User: The target is the flagellar protein FliJ from the FCB group: MRKFQFRFQRVYELKERLEDVRRATLGEAVSALETDRQELRRIEEARGERREASRGEAGQQLDPGLLQLASNFGLRLERESGEQEEQVRLAQTVADEKRDELVEATRDRKVFEILRDRAAATHRKQAQRQELRTLDELGGQQHHRKETDED

The starting design is a 90-residue minibinder: STPADRVAEFIRREVDDFLDRVDDPSSEAFEQLNALLARIRRRLIAAYGKEELREIARELAARDGENKQLYDVVVLVIERAVEDIEAAEQ

Predicted structure:
Amino acid sequence: MRKFQFRFQRVYELKERLEDVRRATLGEAVSALETDRQELRRIEEARGERREASRGEAGQQLDPGLLQLASNFGLRLERESGEQEEQVRLAQTVADEKRDELVEATRDRKVFEILRDRAAATHRKQAQRQELRTLDELGGQQHHRKETDED
Amino acid sequence: STPADRVAEFIRREVDDFLDRVDDPSSEAFEQLNALLARIRRRLIAAYGKEELREIARELAARDGENKQLYDVVVLVIERAVEDIEAAEQ
Repeated sequence: MRKFQFRFQRVYELKERLEDVRRATLGEAVSALETDRQELRRIEEARGERREASRGEAGQQLDPGLLQLASNFGLRLERESGEQEEQVRLAQTVADEKRDELVEATRDRKVFEILRDRAAATHRKQAQRQELRTLDELGGQQHHRKETDED
Repeated sequence: STPADRVAEFIRREVDDFLDRVDDPSSEAFEQLNALLARIRRRLIAAYGKEELREIARELAARDGENKQLYDVVVLVIERAVEDIEAAEQ
């Protein structure tokens, strides 16, 4: 009889938009985190290469000035690794926050989806009952009933 | 009128007024909706205790009829307000 309308369809659509925005924001945070992790891996690879070079030099007669330069380079890599580890921790915190925001937006959208589905199921049952009452119309006028608009 | 009647009418009016102002979905519209719902939850918390809110939600959840869609949404908003109270108690 009447077309189904979900009274809060526009609210549901806004919740879908929010979920989409939160998904995009999480994607940006994850990309930034992966970039920071790649930089940390590059620094750690340089530290490993420096350690291998230093072991090869340990049994050799070396210039004291070159030993000091190698030591200073190693100290710089150690400092850079620590600074980059902090950047990774900060990026991880941001990504975790954005993930939590997405989880909440998804929960909200799913709840409204359930409410819409419930309303649609109720509407289908009412339409089916009306069709059965129409078939009873051949049994007489005793089933006169005011039609009710429902939205 | 009962507290359940007043809460349902309050939320209906606030949401309907918001939707009348929103011409199309935009990034600002969903933030404004979130701010509206947060304001509604604060009003409920200021007016009612946690157990009163639960009683109101139970009454509205049991109702049928033409306003069932509204009552289901109002129950959702009340349940979120109860969650806010419980989070603040920790």

Where do they meet?

Advisor: Binder helices 1 and 2 lie against the target's loop residues R7 and F8 and the helical stretch from R10 to R22. Binder helix 4 meets the same loop and another helical stretch, R107 to A119. All structures and binding outcomes here are computed predictions, not measurements.

User: Is the R12E mutant predicted to bind more strongly or more weakly than the starting design?

Advisor: Far more weakly. Binder R12, in helix 1, sits near the like charge of target R7. Glutamate might seem a better partner, yet the mutant has no reliable modelled placement, and the contacts do not explain why. The starting design remains the parent sequence, the one on which the next mutation is made.

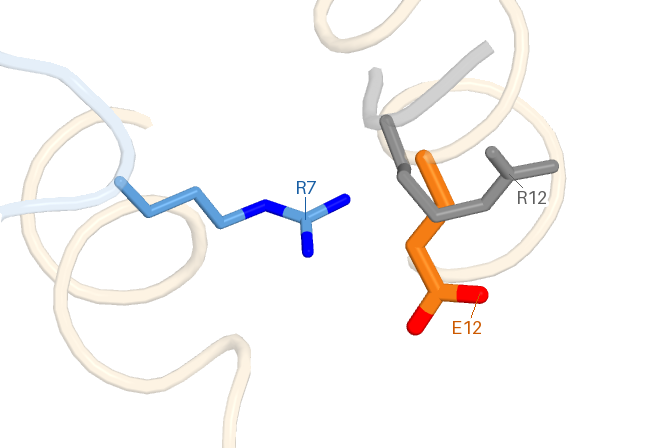
R12E near target R7, with the mutant overlaid on the parent's pose, the old side chain gray, the new one orange and target residues blue. Throughout, dashed lines are the polar contacts of just the one model drawn; some don't hold up in repeat predictions, and the text doesn't count them.

User: Does Q69V raise, lower or preserve predicted binding?

Advisor: It lowers it sharply and is dropped. Binder Q69, in helix 4, hydrogen-bonds to the backbone of target Q5 and R7 and rests against F6, R7 and A119. A valine side chain cannot form such bonds, but the mutant's pose is too uncertain to establish that as the cause.

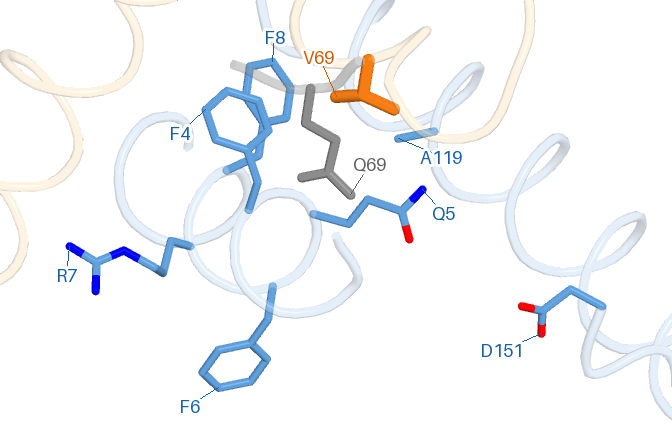
Q69V with target residues including F4 to F8 and A119.

User: Is complex formation expected to be favoured or disfavoured by R80Y?

Advisor: Strongly disfavoured, so the parent sequence stands. Binder R80, in helix 4, forms a salt bridge with target D108 and lies against R107 despite their shared charge. Losing the bridge or adding a bulky ring may matter in this parent, but no dependable pose emerges to support either explanation.

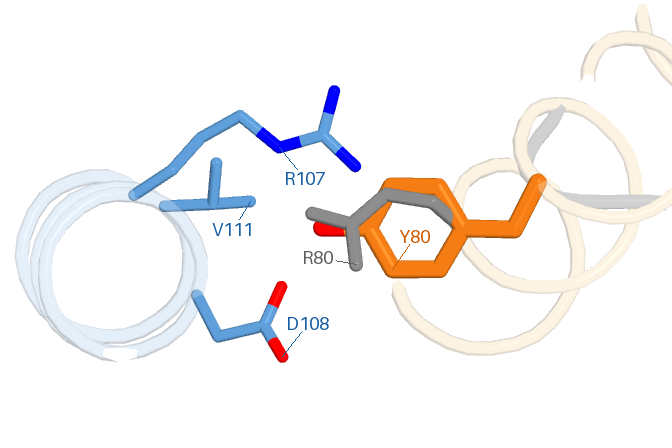
R80Y overlaid on the parent's pose, with target R107, D108 and V111.

User: Which better describes L76A in the predictions, a stronger binder than the parent sequence or a weaker one?

Advisor: A stronger one, and A76 is carried forward. In binder helix 4, leucine presses against target V111 and F112, whereas alanine only grazes V111 and L115. Binder R80 gains a salt bridge with target E104 and stops leaning on R107, while binder D72 loses its packing against target L115. The smaller side chain may let the helix settle with better charge pairing.

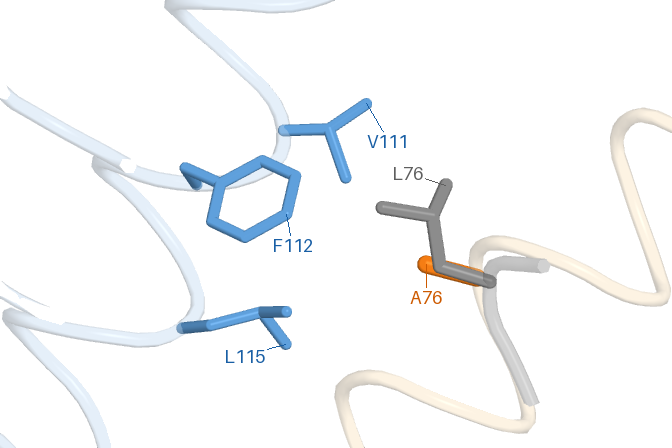
L76A with target V111, F112 and L115.

User: What does L37F do to predicted binding?

Advisor: It raises it, and F37 joins the parent sequence. Binder L37, in helix 2, hardly reaches target K15, while phenylalanine sits against both V11 and K15. The ring probably fills spare room between the valine and the hydrocarbon part of the lysine.

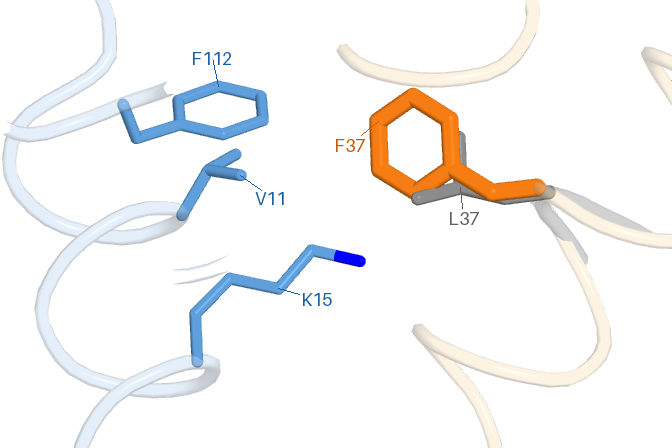
L37F with target V11, K15 and F112.

User: Does F37W favour or disfavour the modelled complex?

Advisor: It disfavours it, so the binder keeps F37. Tryptophan retains the contacts with target V11 and K15 and also reaches F112, so lost contacts do not account for the result. The larger ring system may fit the space less comfortably.

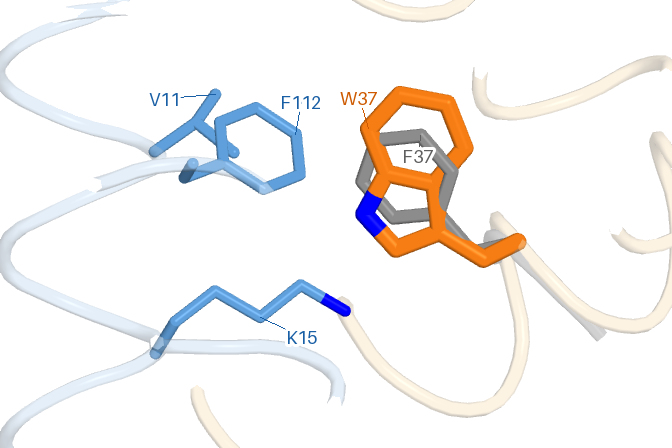
F37W with target V11, K15 and F112.

User: Is R80H expected to make a stronger or a weaker binder?

Advisor: Neither; it is about equivalent, and R80 stays. The binder's arginine now bridges to target E104 and D108, close to the positive R107. Histidine gives up those bridges but hydrogen-bonds to R107 and rests against it. The new bond and reduced repulsion may offset the loss.

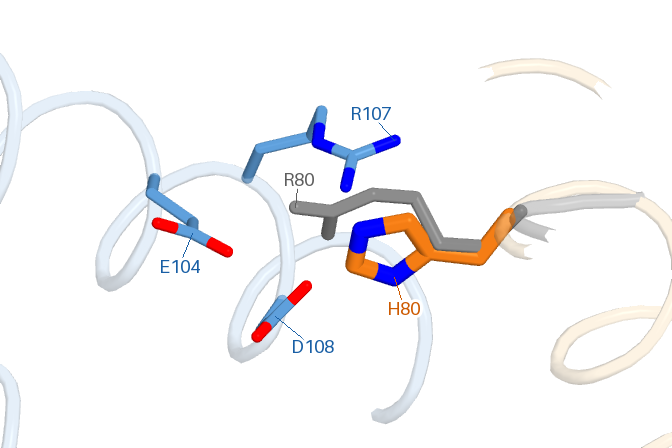
R80H with target E104, R107 and D108.

User: Does computed binding rise, fall or hold with F30A?

Advisor: It rises, and A30 enters the parent sequence. Binder F30, in helix 2, contacts target L14, R17, L18 and V21, and alanine keeps all but V21. Binder E31 gains packing against target L18, while binder L19 loses it against target V11. Removing the ring plausibly lets helix 2 sit more snugly.

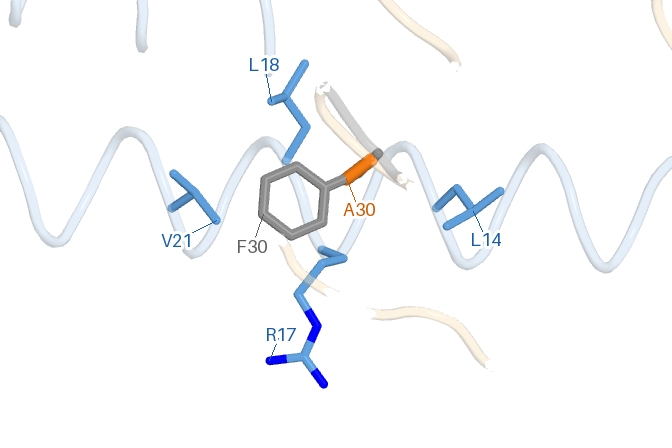
F30A with target L14, R17, L18 and V21.

User: Do the predictions have Q69E favouring or disfavouring the complex?

Advisor: Neither, so Q69 remains. Glutamate still lies against target F6, R7 and A119 and bonds to the R7 backbone. The bond to the Q5 backbone goes, probably because a carboxylate lacks glutamine's hydrogen-bond donor. Binder R12 is also no longer close to target R7, which may compensate.

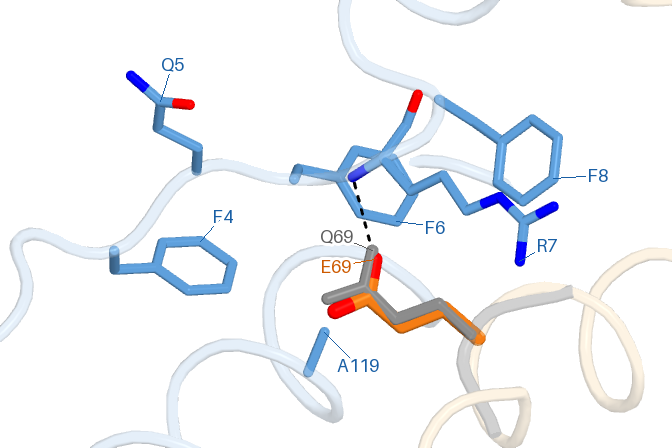
Q69E with target F4 to F8 and A119.

User: Is the P25K mutant a stronger or weaker predicted binder than the parent sequence?

Advisor: It is much the same and is not kept. Binder P25, in a loop, brushes target L14 and R17, and lysine brushes only R17. Binder D24 gains a salt bridge with target R10 and a backbone hydrogen bond with R17, and binder L19 regains target V11. However, binder V22 loses its backbone bond with target R10, and binder A30 its packing on target L14. These changes appear to cancel.

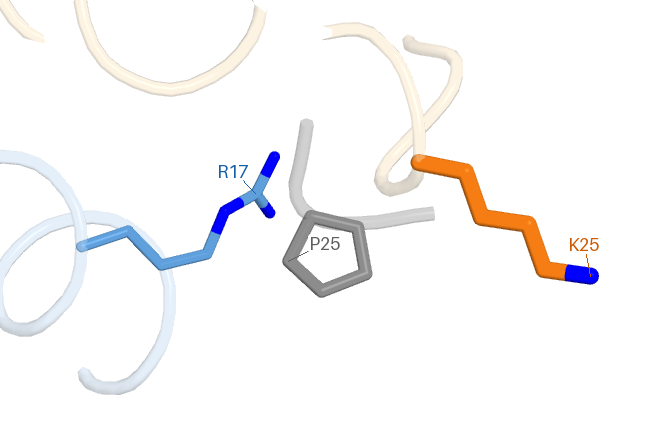
P25K near target R17, with the parent binder overlaid on the mutant's pose.

User: Does E83W raise, lower or preserve modelled binding?

Advisor: It preserves it, and the parent sequence is unchanged. Binder E83, in helix 4, forms a salt bridge with target R107, which tryptophan only skims. That suggests the bridge contributes little, as is common for ion pairs exposed to water.

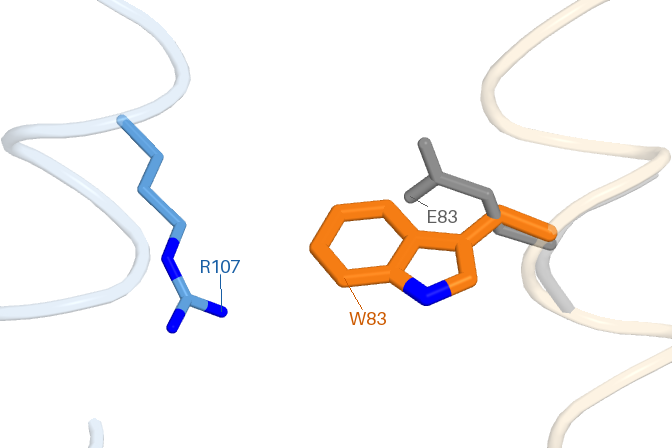
E83W with target R107.

User: Is association predicted to be helped or hindered by N34D?

Advisor: Neither, and N34 stays. In the current parent, this helix 2 residue rests against target L18. Aspartate keeps that contact and adds a salt bridge with target R22, but also puts a negative charge near target D108. Attraction and repulsion may balance.

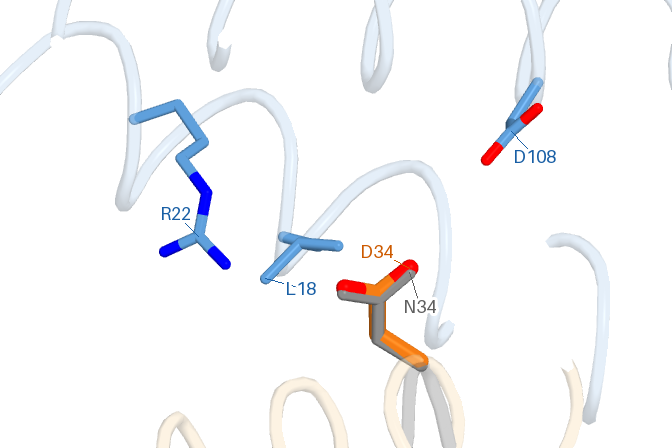
N34D with target L18, R22 and D108.

User: Should V73I give a stronger binder or a weaker one?

Advisor: An equivalent one is predicted, so V73 is retained. At this position in binder helix 4, valine and isoleucine both nestle against target F8, F112 and L115. The hydrophobic patch seems to accept the extra carbon without rewarding it.

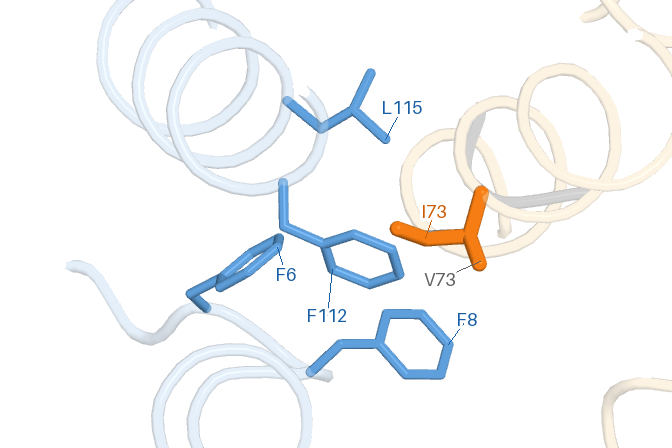
V73I with target F6, F8, F112 and L115.

User: How does predicted binding respond to R12S?

Advisor: It holds about level, and R12 stays. Serine replaces the like-charge encounter with target R7 by a hydrogen bond. Binder L70 also gains packing against R7, but binder F37 loses its packing against target K15, possibly offsetting the local gain.

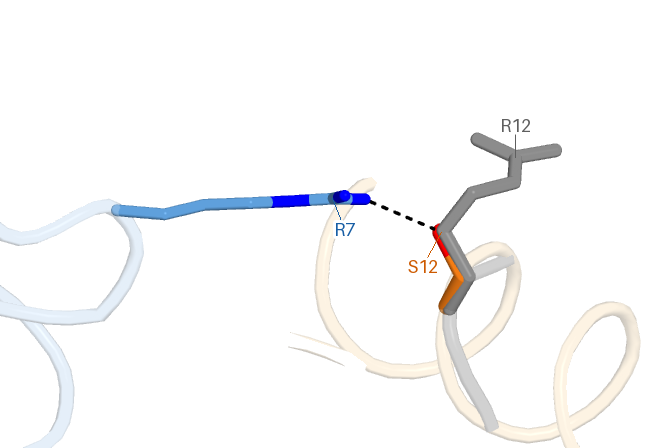
R12S with target R7.

User: Is the computed complex favoured or disfavoured by Q69P?

Advisor: Neither, so the parent keeps Q69. Proline gives up glutamine's bonds to the target backbone and its packing, making only light contact with target R7 and F8. Binder D72 regains target L115, and binder R12 is no longer near target R7. Those bonds therefore look dispensable here. Q69V belongs to an earlier parent, which may depend on them more.

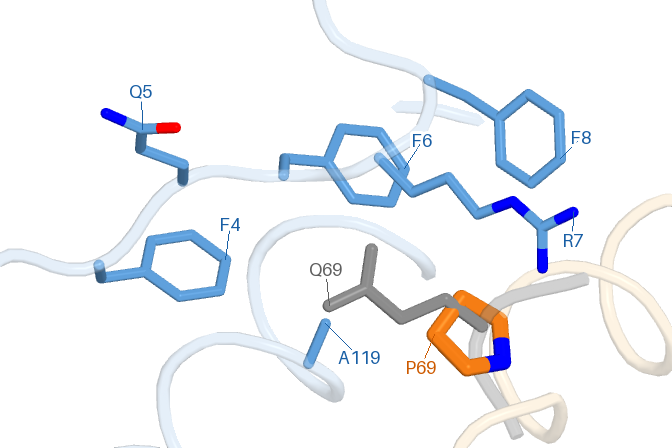
Q69P with target F4 to F8 and A119.

User: Which describes E31Q, stronger or weaker predicted binding?

Advisor: Neither; it is comparable, and E31 stays. In binder helix 2, glutamate lies against target L18 and forms a salt bridge with R22. Neutral glutamine makes only glancing contact with L18, V21 and R22, so this bridge also appears optional.

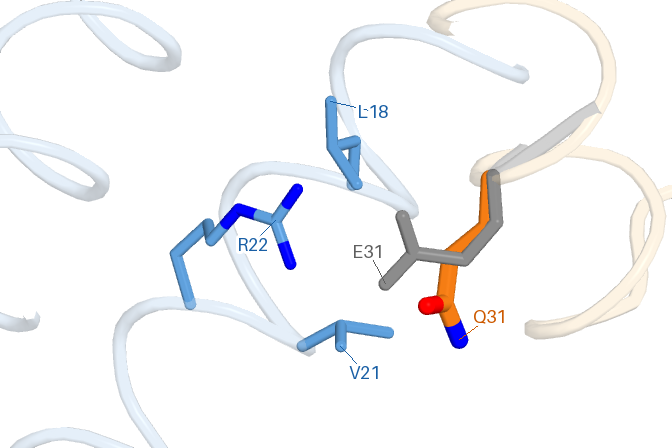
E31Q with target L18, V21 and R22.

User: Which sequence ranks highest overall?

Advisor: The one carrying L76A, L37F and F30A, which has a confidently modelled interface and is predicted to bind far better than the start: STPADRVAEFIRREVDDFLDRVDDPSSEAAEQLNALFARIRRRLIAAYGKEELREIARELAARDGENKQLYDVVVAVIERAVEDIEAAEQ

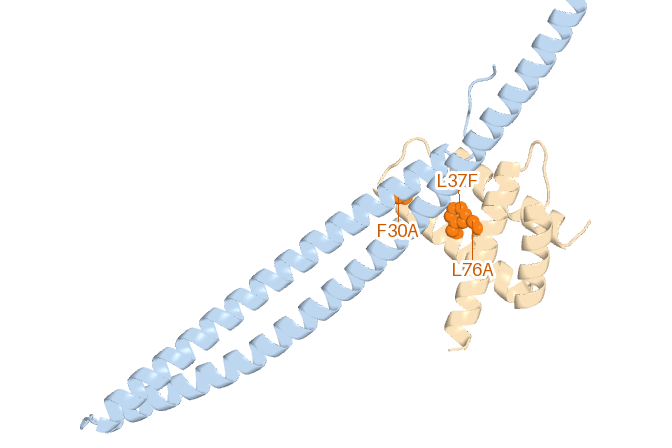
The whole final complex, with the target pale blue, the binder pale orange and the side chains from F30A, L37F and L76A as orange spheres.

User: What does this target want from a binder?

Advisor: The predictions favour a hydrophobic face with carefully sized side chains. Binder V15, L70 and V73 gather around target F8, and position 73, as valine or isoleucine, also meets target F112 and L115. Binder A30, L33 and F37 cover the target helix from V11 to L18. Alanine is preferred to the larger residues at 30 and 76, while position 37 does better with phenylalanine than with leucine or tryptophan.

Polar contacts surround that face. Binder L19 and V22 make backbone hydrogen bonds with target R10, binder Q69 bonds to the target loop, and binder E31, D72, R80 and E83 form salt bridges. In the improved parents, the individual substitutions at 12, 25, 31, 34, 69, 80 and 83 leave predicted binding about level, so an added polar contact is no assurance of a gain.

The predictions argue against bulk at 30 and 76 and against tryptophan at 37. They also strongly disfavour R12E, Q69V and R80Y, although that evidence comes only from the starting sequence.